The target is Peptidase S16, a lon domain protein from Psychromonas, and the sequence may cover just one of its domains.

Target sequence: MRLALFPLPVFLLPEGLTRLRIFEPRYKRLVAEAMSTGQGFGLCLPKEGHNLYDIGIRVEIYNFDQDENGFLIIDIKGTDRFTFDDVSSDSDGLRHADVTLIDGWESIQMTPQYEFMLAPLKAVLTSIPLHVEQVNQQGFNNLSWICQRWLEILPVPADKKYWLARQSGPEPTVEFIREVIQ

Starting binder: SLGLTIPEKKLAIAILLSEQLFGIMGRVEKNKLSEKETKKALRQHFRRAEKIQKAFDNGDKALTRKHLDELEQWSKERGIPTDKFDKVKLEVS

Modelled complex:
Amino acid sequence: MRLALFPLPVFLLPEGLTRLRIFEPRYKRLVAEAMSTGQGFGLCLPKEGHNLYDIGIRVEIYNFDQDENGFLIIDIKGTDRFTFDDVSSDSDGLRHADVTLIDGWESIQMTPQYEFMLAPLKAVLTSIPLHVEQVNQQGFNNLSWICQRWLEILPVPADKKYWLARQSGPEPTVEFIREVIQ
Amino acid sequence: SLGLTIPEKKLAIAILLSEQLFGIMGRVEKNKLSEKETKKALRQHFRRAEKIQKAFDNGDKALTRKHLDELEQWSKERGIPTDKFDKVKLEVS
């Protein structure tokens, strides 16, 4: 699968939501490509210089808007993490890569031992307009979903977020959050 | 209050607390906090946020104000912006 890459300092995981404002012609072209192929695009976190973290998130666009200045606004949802190689750069600087999708964490039924995580997370999510409907409609019954939302909001260095997100399941993330809120 | 309903006041508190949480990242990066220091700052934030939210949910305006003052002072000592505290304190009074 070949995806256009959008380097942004935004950490997003499967089912995560965010809103982007698109100014640059090359990234308007990225949006047009994503809609044409139906495969979305890759969101990658920048490193030093032109480098990227080695895992990205494939995203789908589910809403379009414009700001008061006519800049394109898109709402995106994380679908699949991916590894990538064979990065190319077009003449306008838009990059593409061959991506290999990574299996997500399995759904894990919530039990009372994890309930300590819920109230603080809900408080943060309800403060963000994009997430309000999701909070109202989502059952907080999947530990993997809860931990991924926590990783998105926690103000910790990207290296730590990536280390936790690349584990085989949410348990190391649960322990980190326990140390933070207990 | 500025004519806000109780749900609107609770939302204003939630927005302030989330902005303060996100402001910790600036401190982590600027001061190059260790993981241990970062966990401590986060734990202190979440404990203070819980106190504010509980006091507000109990209808205790004086205690809510006191806990907001404590979080504001904690934030000032750490270089986290506090410019929105006065508005929120007025809104929840």

All structures and binding effects here are computer predictions rather than measurements.

The first candidate, L11A, is predicted to bind much more weakly than the starting design. The binder's Leu11, in helix 1, only grazes the target's Thr126 and Ser127. Alanine makes no lasting contact, and binder Phe22 also loses target Val124. So light a contact hardly explains the drop, though the leucine may help position the helix.

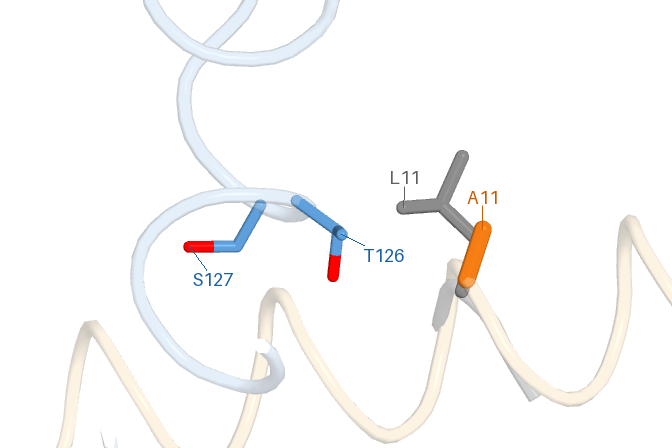
L11A beside target Thr126 and Ser127, with the old side chain in gray, the new one in orange and target residues in blue. These views use one predicted model apiece and draw its polar contacts as dashes; some don't hold up in repeat predictions, and the text doesn't count them.

I15K is expected to enhance affinity, and it joins the running best. Both isoleucine and lysine rest against the target's Ser127, so the contacts don't explain the gain. A flexible chain with a charged tip may suit this polar neighbor better than a branched hydrocarbon does.

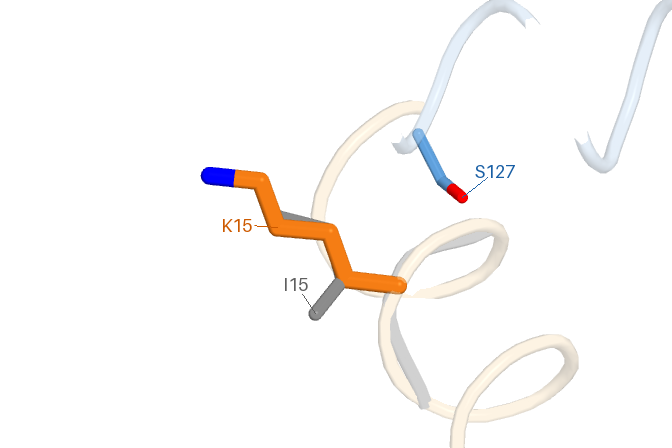
I15K next to target Ser127.

With K39R, the model finds binding far less likely. Lys39, in the binder's helix 2, lies against target Phe176 and Glu179 and forms a salt bridge with the latter. Arginine keeps the charge, yet the complex can no longer be modelled reliably. Perhaps its broad guanidinium group fits poorly where lysine's small tip reaches.

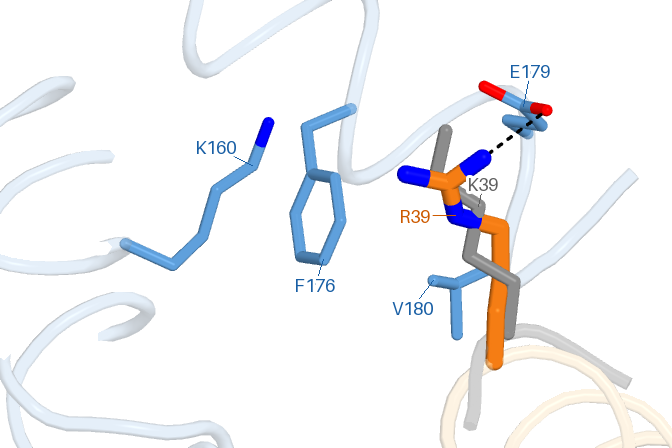
K39R with target Lys160, Phe176, Glu179 and Val180.

For M25F, the predicted effect is strongly negative. The binder's Met25 sits against Pro155 and Val156 in a target loop, whereas the phenylalanine variant has no trustworthy placement. A rigid ring may be unable to follow the loop as a flexible chain can.

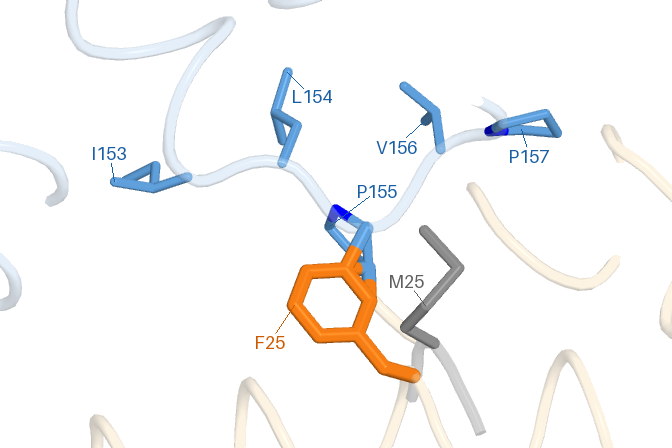
M25F by the target stretch from Ile153 to Pro157.

K10E is expected to reduce affinity sharply. The binder's Lys10 has no persistent contact with the target, but reversing its charge leaves the binding mode uncertain. Contacts offer no explanation, and the cause could lie in the binder's own electrostatics.

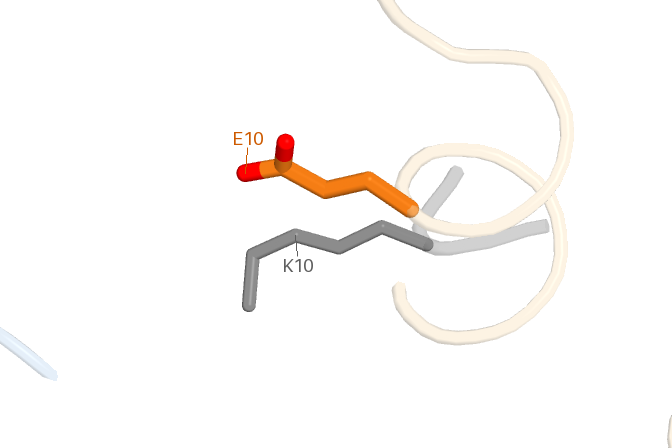
K10E, with no target residue near enough to be drawn.

M25Q/V28I is predicted to bind more tightly, and both changes carry forward. Binder Gln25 keeps methionine's contact with target Pro155 but gives up Val156. Where Val28 leaned on target Pro157, Ile28 brushes both prolines. Meanwhile, binder Arg43 gains a backbone-to-backbone hydrogen bond with target Val180. The binder may be seating itself better, though neither change can be credited alone.

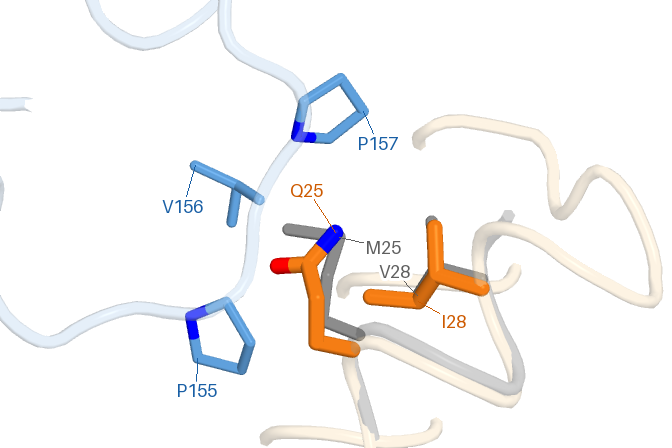
M25Q/V28I against target Pro155, Val156 and Pro157.

L42F/R43L is much less likely to bind, by the model. In the running best, Leu42 nestles against target Pro155 and Val180, while Arg43 touches Val180 and hydrogen-bonds to the backbone of Glu179 and Val180. The variant cannot be placed with confidence. Phenylalanine could crowd the leucine's site, and a leucine side chain at 43 cannot donate hydrogen bonds, so either could be responsible.

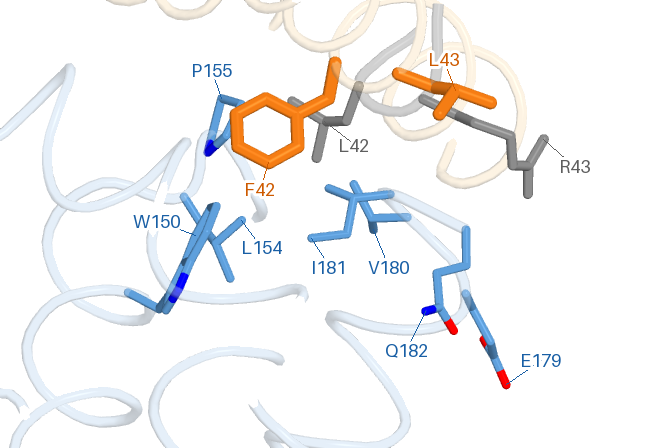
L42F/R43L among target Trp150, Leu154, Pro155 and Glu179 through Gln182.

The predicted effect of L11F/K15M is negative. Binder Phe11 skims target Thr126 and Ser127 as leucine did, and Met15 meets Ser127 as lysine did. Farther along the helix, Ile24 loses target Pro155. The extra hydrophobic surface finds no new partner, but the cost can't be assigned to either change.

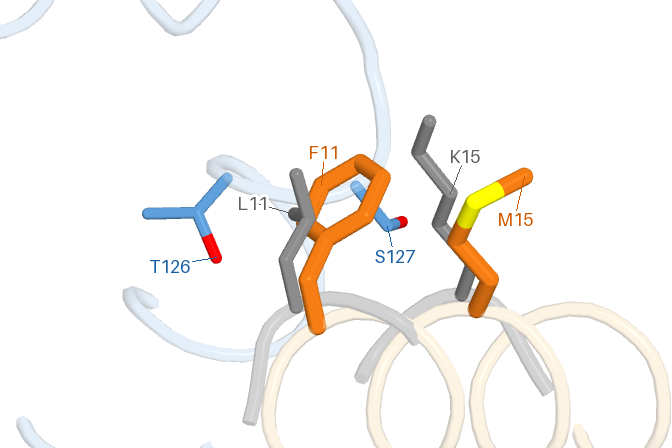
L11F/K15M near target Thr126 and Ser127.

L21W is predicted to bind far more weakly. The binder's Leu21 contacts only target Pro155, while tryptophan also reaches Trp150 and Leu154 and hydrogen-bonds to the backbone of Ile153. However, binder Phe46 loses Leu154, and Arg43 loses its backbone bond with Val180. The indole seems to win its contacts at the expense of helix 2.

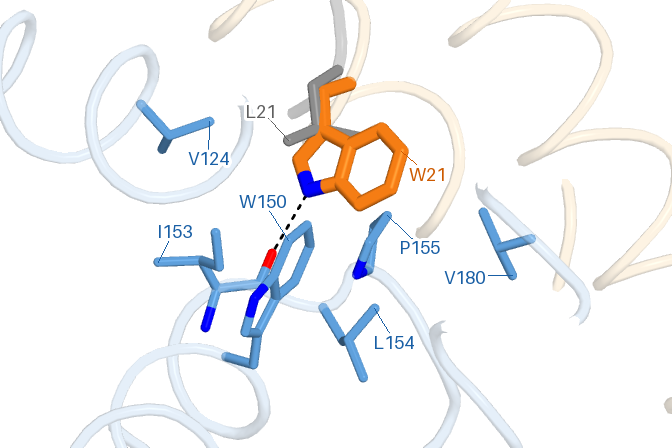
L21W with target Val124, Trp150, Ile153, Leu154, Pro155 and Val180.

L21W/T38M is expected to reduce affinity, though less severely than L21W alone. The tryptophan makes the same contacts, with the same losses at Arg43 and Phe46. Binder Thr38 only skirts target Pro155 and Val156, whereas Met38 settles against Val156 and Phe176. Elsewhere, binder Gln25 picks up Val156 and Arg47 hydrogen-bonds to the backbone of target Ile181, while Glu35 stops lying against target Lys160. Since T38M is the only difference from the previous candidate, a larger hydrophobic residue at 38 appears to offset part of the tryptophan's cost.

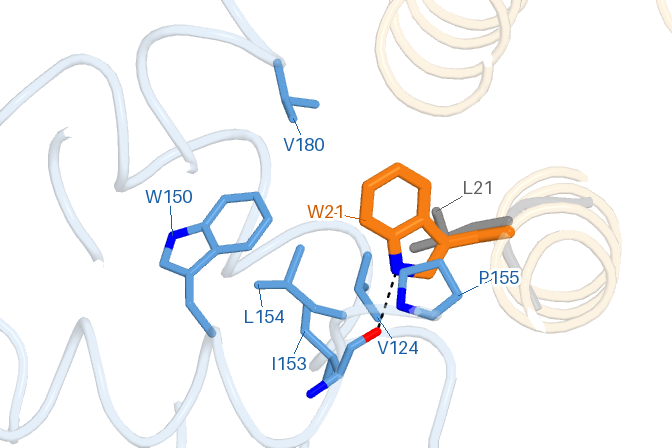
L21W in the double variant, with target Val124, Trp150, Ile153, Leu154, Pro155 and Val180.

By the model, E35S/L42Y is far less likely to bind, and no dependable complex emerges. Serine cannot keep the salt bridge from binder Glu35 to target Lys160, and tyrosine brings a ring and a hydroxyl to the leucine's place by target Pro155 and Val180. Both aromatics tried at 42 fare badly, which suggests limited room, but each comes with a second change.

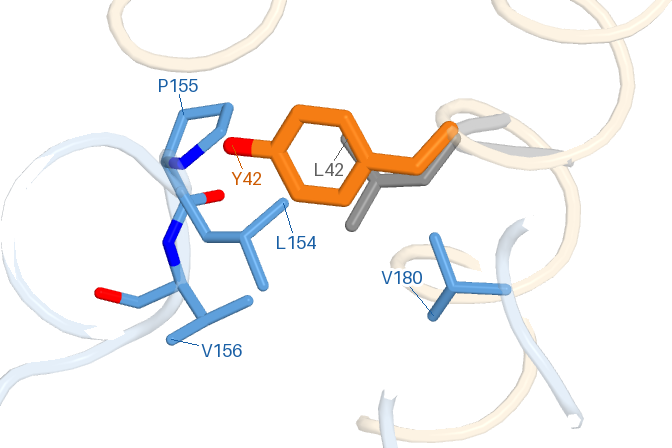
L42Y laid onto the earlier design's pose, with target Leu154, Pro155, Val156 and Val180.

S18E/Q53K has a large negative predicted effect. Binder Glu18 keeps serine's hydrogen bond to target Ser127 and also presses against that residue, while position 53 stays in marginal contact with target Ala123. Binder Lys15 loses Ser127, and Phe22 loses target Val124. The longer glutamate may hold helix 1 away from the target, although Q53K could contribute.

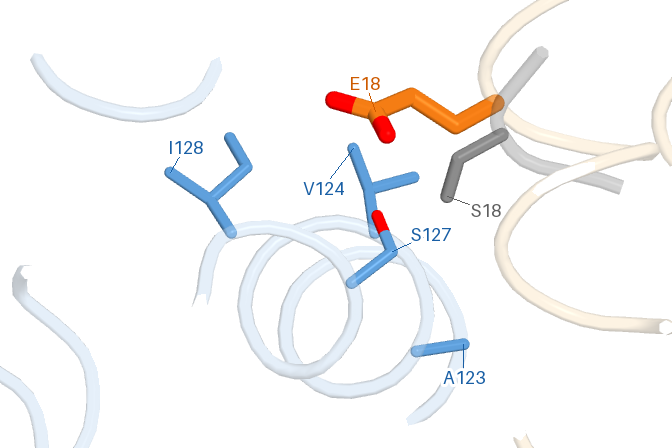
S18E with target Ala123, Val124, Ser127 and Ile128.

F46Y/Q53E is expected to reduce affinity greatly. The binder's Phe46 occupies a hydrophobic patch formed by target Pro120, Trp150, Leu154, Val180 and Ile181, while Gln53 just reaches Ala123. The variant's position on the target is unresolved. Burying a hydroxyl in that patch is a plausible cost, but the new charge at 53 cannot be ruled out.

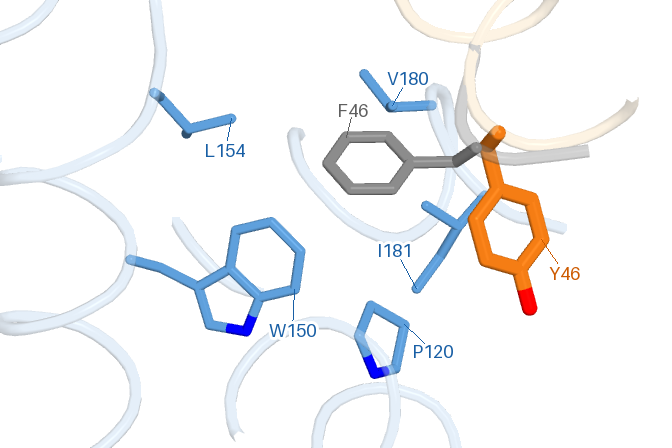
F46Y among target Pro120, Trp150, Leu154, Val180 and Ile181.

L21I/R47W is predicted to bind much more weakly. Binder Ile21 still meets target Pro155, and neither arginine nor tryptophan at 47 holds a contact. Around them, binder Phe22 loses Val124, Ile24 loses Pro155 and Phe46 loses Leu154. Isoleucine's branching near the backbone may disturb this hydrophobic cluster, though the two changes aren't separated.

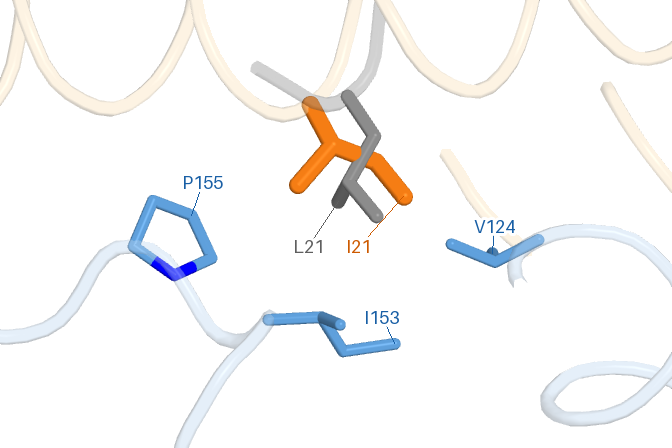
L21I with target Val124, Ile153 and Pro155.

A14N/T38I is expected to enhance affinity, and both changes are kept. Binder Ala14 only brushes target Ala123 and Ser127, whereas Asn14 makes firm contact with Ala123. Ile38 trades threonine's faint contacts for packing against target Pro157. Binder Lys39 gains Val180 as Phe46 lets it go. Both new side chains plausibly fill gaps, and the isoleucine echoes the earlier hint from Met38, but their separate shares are unknown.

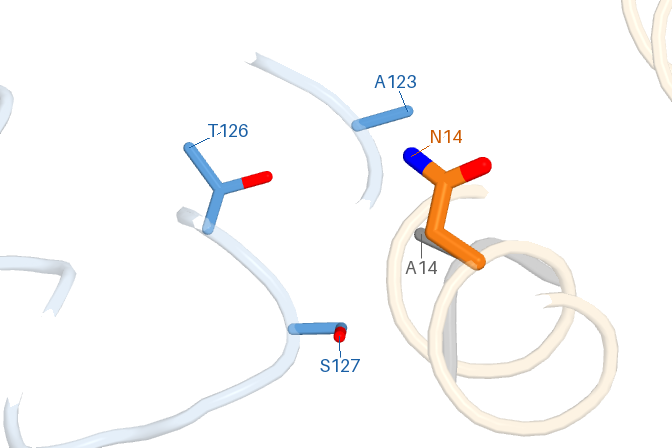
A14N near target Ala123, Thr126 and Ser127.

That makes the best design overall A14N/I15K/M25Q/V28I/T38I. It is predicted to bind far more tightly than the start, with a confidently modelled interface.

Final binder: SLGLTIPEKKLAINKLLSEQLFGIQGRIEKNKLSEKEIKKALRQHFRRAEKIQKAFDNGDKALTRKHLDELEQWSKERGIPTDKFDKVKLEVS

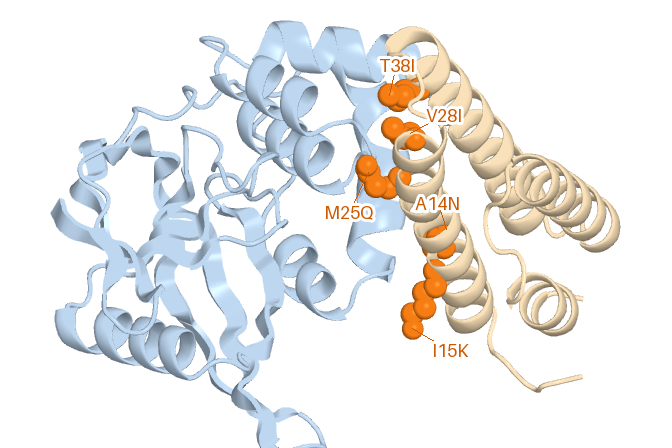
The final complex, with the target in pale blue, the binder in pale orange and the side chains that differ from the start as orange spheres.

For this target, the predictions favor a hydrophobic center with closely preserved shapes. The binder's Leu21, Ile24 and Leu42 gather around target Pro155, Phe22 covers Val124 and Ile153, and Phe46 fills the patch by Trp150 and Leu154. Along the target's Pro155 to Pro157 loop, they favor flexible Gln25 paired with Ile28, and a hydrophobic residue at 38.

Around that center, the favored binder has polar Asn14, Lys15 and a small Ser18 facing target Ala123 and Ser127. It keeps Glu35 and Lys39 for salt bridges to target Lys160 and Glu179, and Arg43 for hydrogen bonds to the target backbone. Leu11 and Lys10 are also worth keeping, despite little or no direct contact.

The predictions disfavor tryptophan at 21, phenylalanine at 25 and arginine at 39. On the weaker evidence of paired changes, they also disfavor aromatics at 42, isoleucine at 21, glutamate at 18 and tyrosine at 46. Modest changes around the rim fare best in the model, while added bulk that displaces existing contacts is best avoided.